How can a small protein hold on to a mostly helical surface where oily and aromatic side chains lie among hydroxyls, amides and charges? Nonpolar groups gain from being covered, while polar groups need new partners if water is pushed away. That is the problem posed by this site on the regulatory protein SoxS from Hafniaceae, here faced by a 93-residue helical minibinder. No affinity has been measured: every structure and outcome below is a computed prediction.

Target sequence: MKREKCVIQSFPAVIDWINENIHQGINAADVIRISGYSRSYFLREFQLHHGVSVSSFIKTTRLKASAQKLISTELKIFEVAQEMGFPSQSTFCQIFKGYFNMSPTEFRYRSMRPTML

Starting binder: LKEQKKGLREWQDALLVGTQGRVPPGSVERKDLEAKMQEIEDSVGPPALMLKAKQQVINAVMDAFLAAQAKYEAATGITDDDIEDAKAAANNN

Each variant is compared with the parent, the best design so far. Mutations always refer to the binder.

## Variant 1

Problem: What happens when R22I/K54Y removes positive charges from helices 1 and 3?

Solution: Predicted binding is essentially unchanged. Arg22 and Lys54 hydrogen-bond to the target backbone at Gly98 and Ser111, respectively. Ile22 and Tyr54 give up those bonds but lie against the target's Tyr99 and Ser111, so packing may suffice here. The starting design remains the parent.

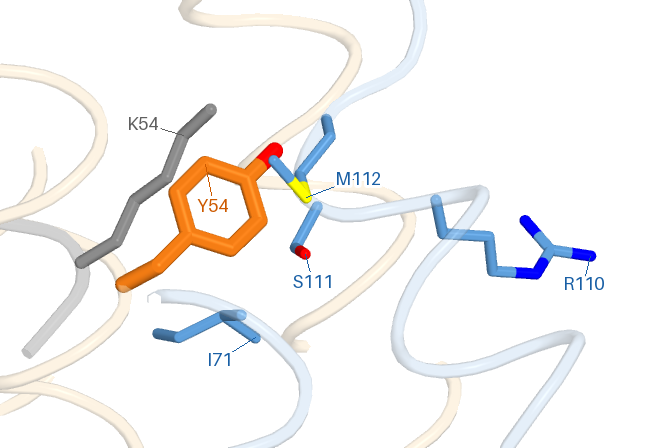
K54Y near the target's Ile71, Arg110 and Ser111, with the old side chain gray, the new one orange and target residues blue. Here and below, any dashes link polar atoms that lie close in one sampled model; only those that persist from model to model count as bonds in the text.

## Variant 2

Problem: How does helix 1 respond to the polar groups of L15Y/G18N?

Solution: The variant comes out behind in the prediction. The parent's Leu15 rests on the target's Phe100 and Phe107, and Gly18 only grazes the surface nearby. The variant cannot be placed reliably, so it is only an inference that tyrosine's bulk and hydroxyl suit that aromatic patch poorly.

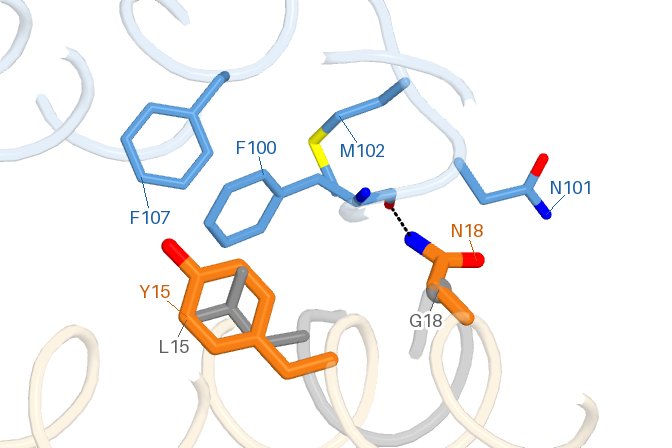
L15Y/G18N with the target's Phe100, Asn101, Met102 and Phe107.

## Variant 3

Problem: What if L15Y/D81S pairs that tyrosine with a smaller residue in helix 4?

Solution: Predicted binding is greatly reduced, and the binding mode is uncertain. In the parent, Asp81 touches the target's Leu43 and hydrogen-bonds to Ser55, which a shorter side chain might not reach. Suspicion also falls on the recurring Tyr15, though neither mutation is tested alone.

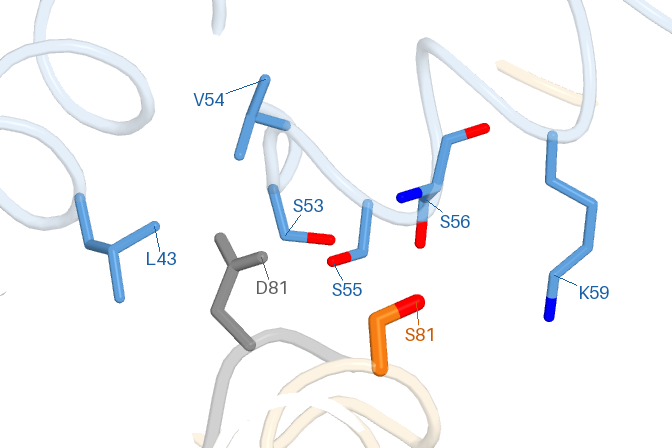
D81S, laid onto the parent's pose, near the target's Leu43, Ser55 and Ser56.

## Variant 4

Problem: What comes of W11I/K54M, which puts flexible or branched nonpolar residues in helices 1 and 3?

Solution: The pair is predicted to be tolerated, without gain. Trp11 covers the target's Phe107, Arg110 and Ser111, whereas Ile11 keeps Arg110 and finds Met102. Met54 trades its hydrogen bond for packing on the target's Ser111, again suggesting that this bond is dispensable.

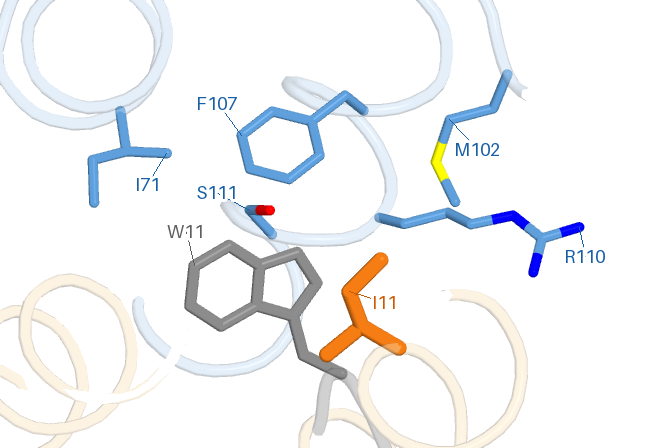
W11I beside the target's Met102, Phe107 and Arg110.

## Variant 5

Problem: K6Y/E73L removes a charge from helix 1 and another from helix 3. What follows?

Solution: The prediction puts the variant level with the parent. Glu73 hydrogen-bonds to the target's Gln47, Ser53 and Ser56, while Leu73 simply packs against Gln47 and Val52. Tyr6 reaches the target's Thr115, where Lys6 has no lasting partner. New packing may offset the lost bonds.

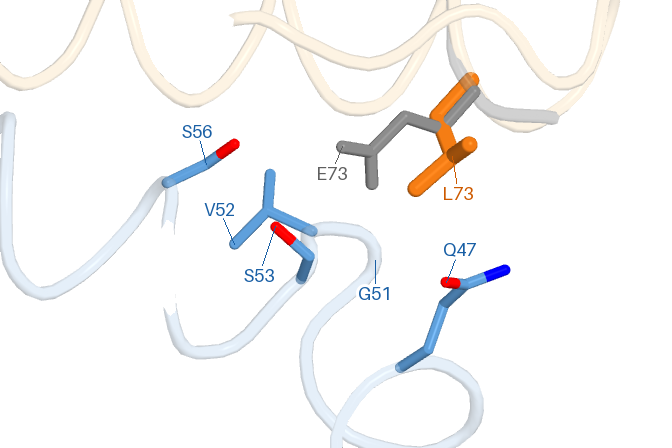
E73L among the target's Gln47, Val52, Ser53 and Ser56.

## Variant 6

Problem: How does helix 3 take the two rings of I58W/A70H?

Solution: The pair is computed to be strongly unfavorable. The parent's Ile58 nestles among the target's Ala67, Gln68, Ile71 and Phe107, while Ala70 only brushes Gly51 and Val52. No dependable pose emerges. Tryptophan plausibly overfills the hollow, though His70 could contribute.

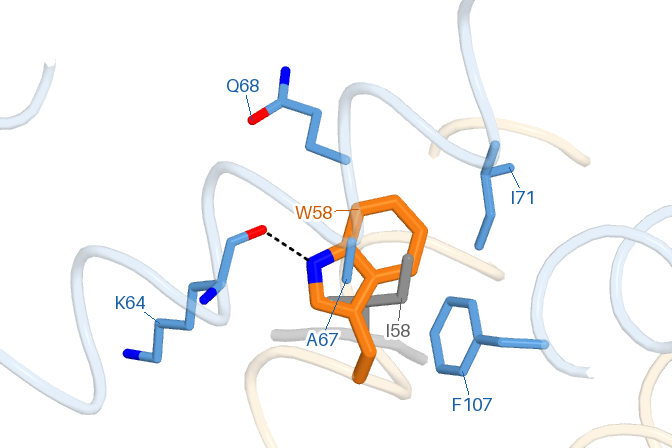
I58W with the target's Ala67, Gln68, Ile71 and Phe107.

## Variant 7

Problem: What does F65Y/E73L do, adding a hydroxyl to helix 3 alongside Leu73?

Solution: It is predicted to destabilize the complex, leaving the pose in doubt. The parent's Phe65 lies on the target's Tyr99 and Phe100. Since losing the hydrogen bonds of Glu73 is tolerated in variant 5, Tyr65 is the likelier cause, perhaps because its hydroxyl finds no partner.

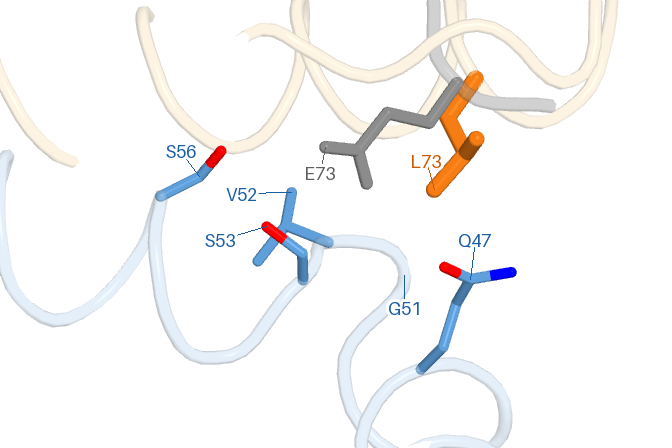
E73L near the target's Gln47, Val52 and Ser53.

## Variant 8

Problem: What is the effect of the conservative pair E3D/E73Q, in helices 1 and 3?

Solution: Predicted binding stays about the same. Gln73 preserves the hydrogen bonds to the target's Gln47, Ser53 and Ser56, so a negative charge appears unnecessary there. Asp3 just skims the target's Pro114, where Glu3 has no steady contact.

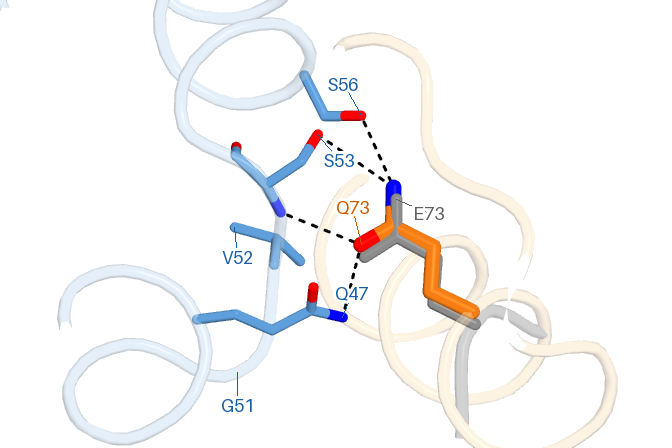
E73Q facing the target's Gln47, Ser53 and Ser56.

## Variant 9

Problem: K6M/L66A uncharges a helix 1 residue and trims one in helix 3. How does it fare?

Solution: The outcome is computed to be neutral. Leu66 sits on the target's Val52, Phe57 and Thr60, whereas Ala66 scarcely reaches Val52. Position 6 stays unengaged, and the binder's Asn59 gains contact with the target's Lys64. The contacts do not explain why the lost packing costs so little.

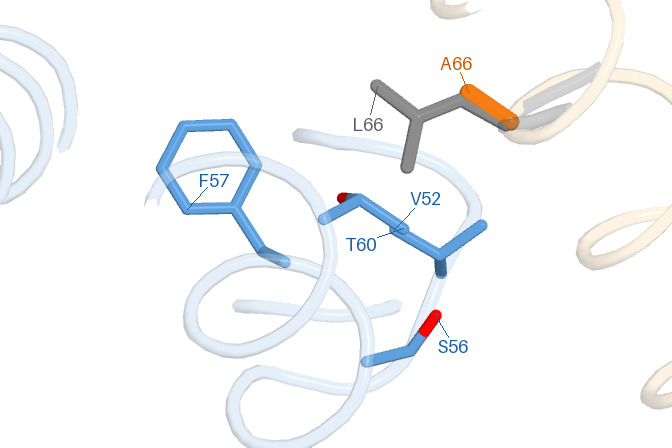
L66A opposite the target's Val52, Phe57 and Thr60.

## Variant 10

Problem: What happens when G18F/D81H introduces rings in helices 1 and 4?

Solution: The variant comes out neither ahead nor behind in the prediction. Phe18 fills space left by glycine, meeting the target's Asn101, Met102 and Arg110. His81 still touches the target's Leu43 and Ser55 but forms no hydrogen bonds. Gains and losses may cancel.

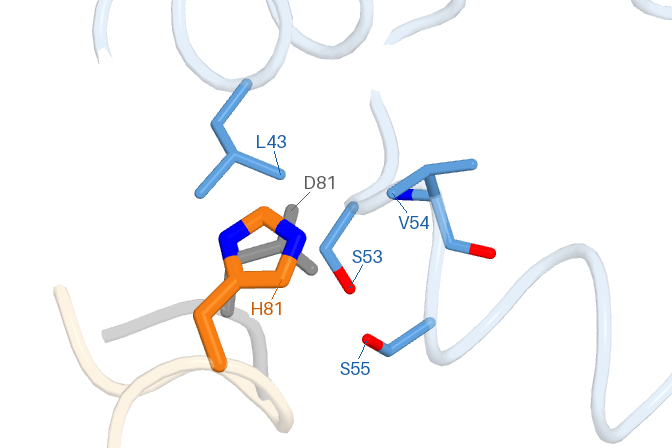
D81H next to the target's Leu43 and Ser55.

## Variant 11

Problem: A14W/D85W places tryptophans in helices 1 and 4. What results?

Solution: Both together are predicted to be tolerated, with no advantage. Ala14 touches the target's Arg110, and Trp14 extends this to Met102, Glu106 and Phe107. Trp85 abandons the salt bridge to the target's Arg39 and hardly reaches Asn27, possibly erasing any benefit.

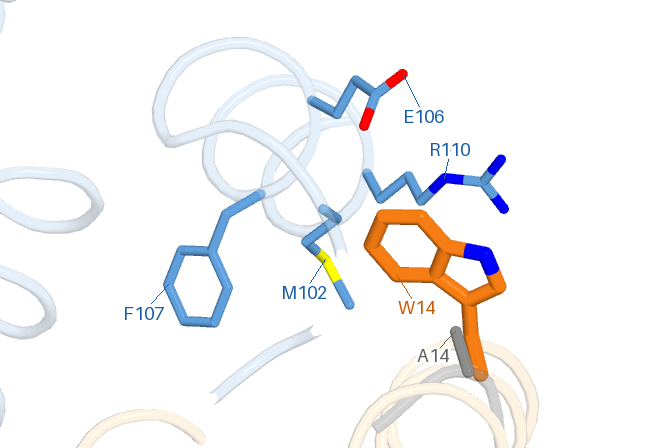
A14W with the target's Met102, Glu106, Phe107 and Arg110.

## Variant 12

Problem: How does G18I/D81W compare, with different bulky residues at these helix 1 and helix 4 positions?

Solution: Predicted binding is little changed, although the binder shifts. Ile18 meets the target's Met102, and the binder's Leu15 moves from Phe100 to Met102. Trp81 makes only glancing contact with the target's Ser55, further evidence that the bonds of Asp81 are not essential.

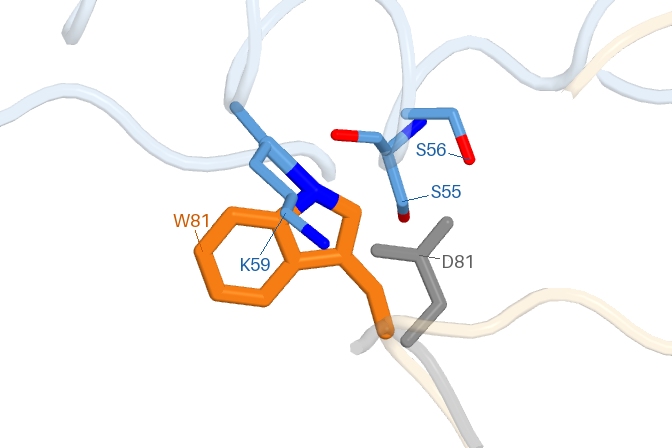
D81W, with the parent laid onto the new pose, near the target's Ser55, Ser56 and Lys59.

## Variant 13

Problem: What do the leucines of E3L/F65L do in helices 1 and 3?

Solution: They are predicted to be advantageous, and this variant becomes the parent. Leu3 reaches the target's Leu117, giving a previously idle position a nonpolar partner. Leu65 keeps the target's Tyr99 but releases Phe100. The binder's Gln69 gains a hydrogen bond to the target's Ser56, while Glu73 loses its bond to Gln47. Neither mutation can be credited alone.

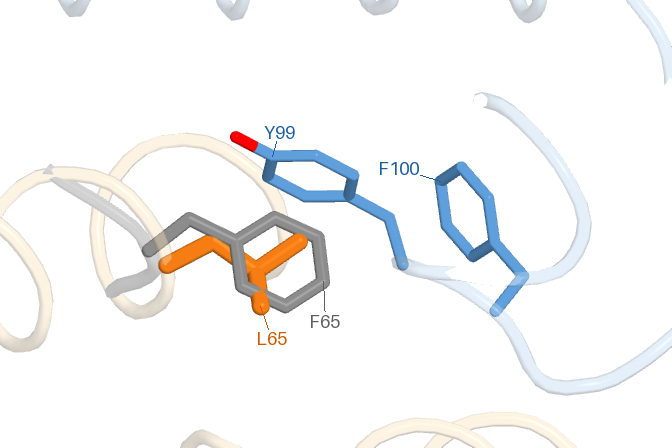
F65L beside the target's Tyr99 and Phe100.

## Variant 14

Problem: On this parent, what does L15Y/G18R do in helix 1?

Solution: It falls far behind in the prediction, with no trustworthy pose. Leu15 again gives up its fit against the target's Phe100 and Phe107. Position 18 accepts bulky nonpolar residues, but arginine's charge may be less welcome. Tyr15 remains the common factor with variants 2 and 3.

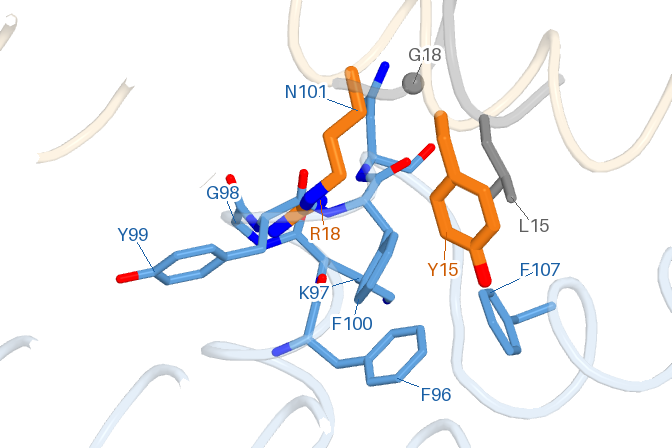
L15Y/G18R, laid onto the parent's pose, near the target's Tyr99, Phe100, Asn101 and Phe107.

## Variant 15

Problem: What follows from I58R/E73N, both in helix 3?

Solution: The pair is predicted to be severely damaging, and its placement is unresolved. Arg58 would bring a long, charged side chain to the hollow formed by the target's Ala67, Ile71 and Phe107. Asn73 might fall short of the target's Ser53 and Ser56, but that position accepts leucine and glutamine, making Arg58 the stronger suspect.

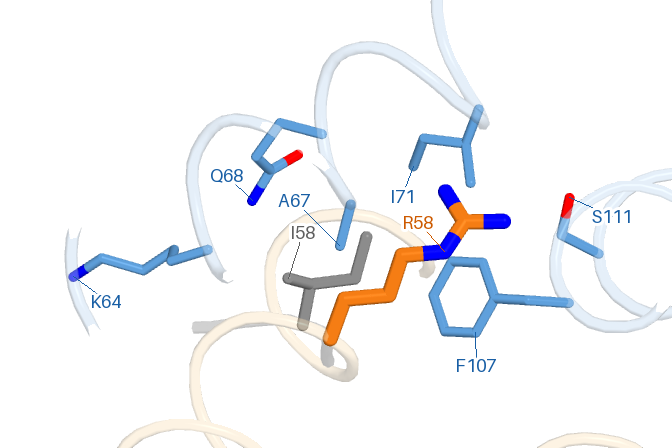
I58R, laid onto the parent's pose, among the target's Ala67, Gln68, Ile71 and Phe107.

## Variant 16

Problem: P46S/Q55L alters a loop and helix 3. What is the result?

Solution: Predicted binding is greatly improved, making this the new parent. Gln55 packs on the target's Gln68 and bonds to it through the backbone. Leu55 loses that bond but covers both Gln68 and Ile71, plausibly extending the nonpolar patch around the binder's Ile58. Position 46 has no steady target contact before or after, though an indirect effect of Ser46 cannot be excluded.

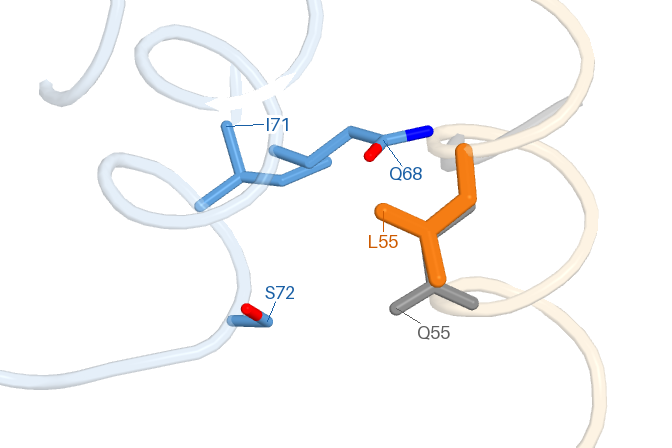
Q55L with the target's Gln68, Ile71 and Ser72.

## Variant 17

Problem: How does T19A/L65E fare, shortening a helix 1 residue and charging one in helix 3?

Solution: It is computed to be unfavorable, so the parent stays. Ala19 loses the contact Thr19 makes with the target's Phe100, and the binder's Arg22 loses its bond to the target's Gly98. Glu65 still lies on the target's Tyr99, but a carboxylate there probably pays for shedding water. Either mutation could be responsible.

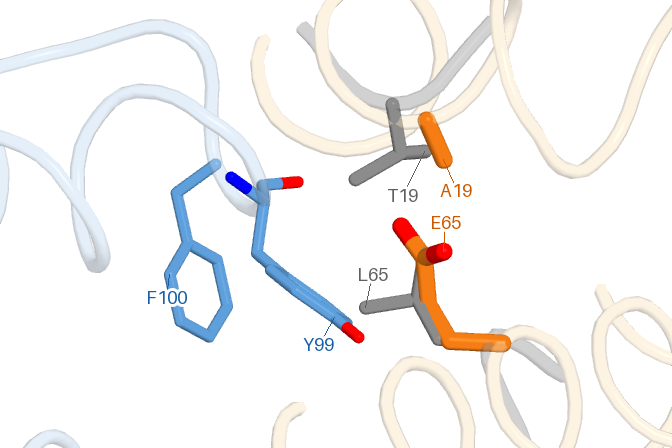
T19A/L65E opposite the target's Tyr99 and Phe100.

## What the target wants

The best design is variant 16, which carries E3L/P46S/Q55L/F65L. It comes out far ahead of the start in the prediction, with a confidently modelled interface.

Final binder: LKLQKKGLREWQDALLVGTQGRVPPGSVERKDLEAKMQEIEDSVGSPALMLKAKLQVINAVMDALLAAQAKYEAATGITDDDIEDAKAAANNN

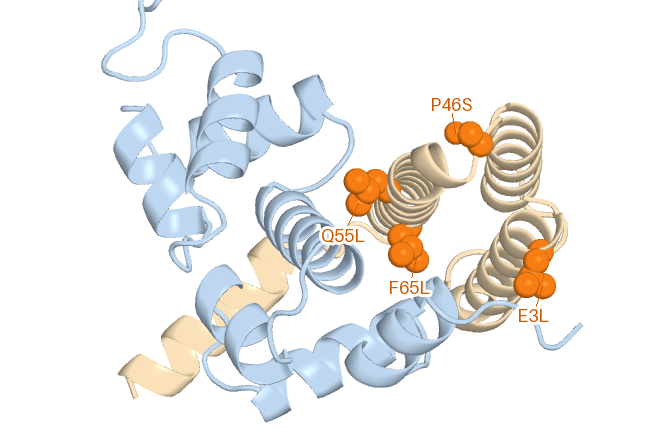
The final complex, with the target pale blue, the binder pale orange and side chains that differ from the start as orange spheres.

The predictions favor a nonpolar center built from moderately sized side chains. The binder's Leu15 covers the target's Phe100 and Phe107, Ile58 fills the hollow by Ala67 and Ile71, and Met62, never varied, spans Thr60, Leu63, Lys64 and Phe100. The improved designs add Leu55 over the target's Ile71, Leu65 on Tyr99 and Leu3 on the C-terminal tail, where it finally rests on Thr115.

The surrounding binder positions are more forgiving. Positions 11, 14 and 18 accept varied hydrophobic residues, and 66 tolerates alanine. Polar contacts from Arg22, Lys54, Glu73, Asp81 and Asp85 persist in the final model, yet each is lost in some variant with little net change.

The predictions argue against tyrosine at 15, tryptophan or arginine at 58, and tyrosine or glutamate at 65. Each warning is an inference from paired mutations, but together they favor keeping extra bulk, hydroxyls and charges out of the nonpolar center.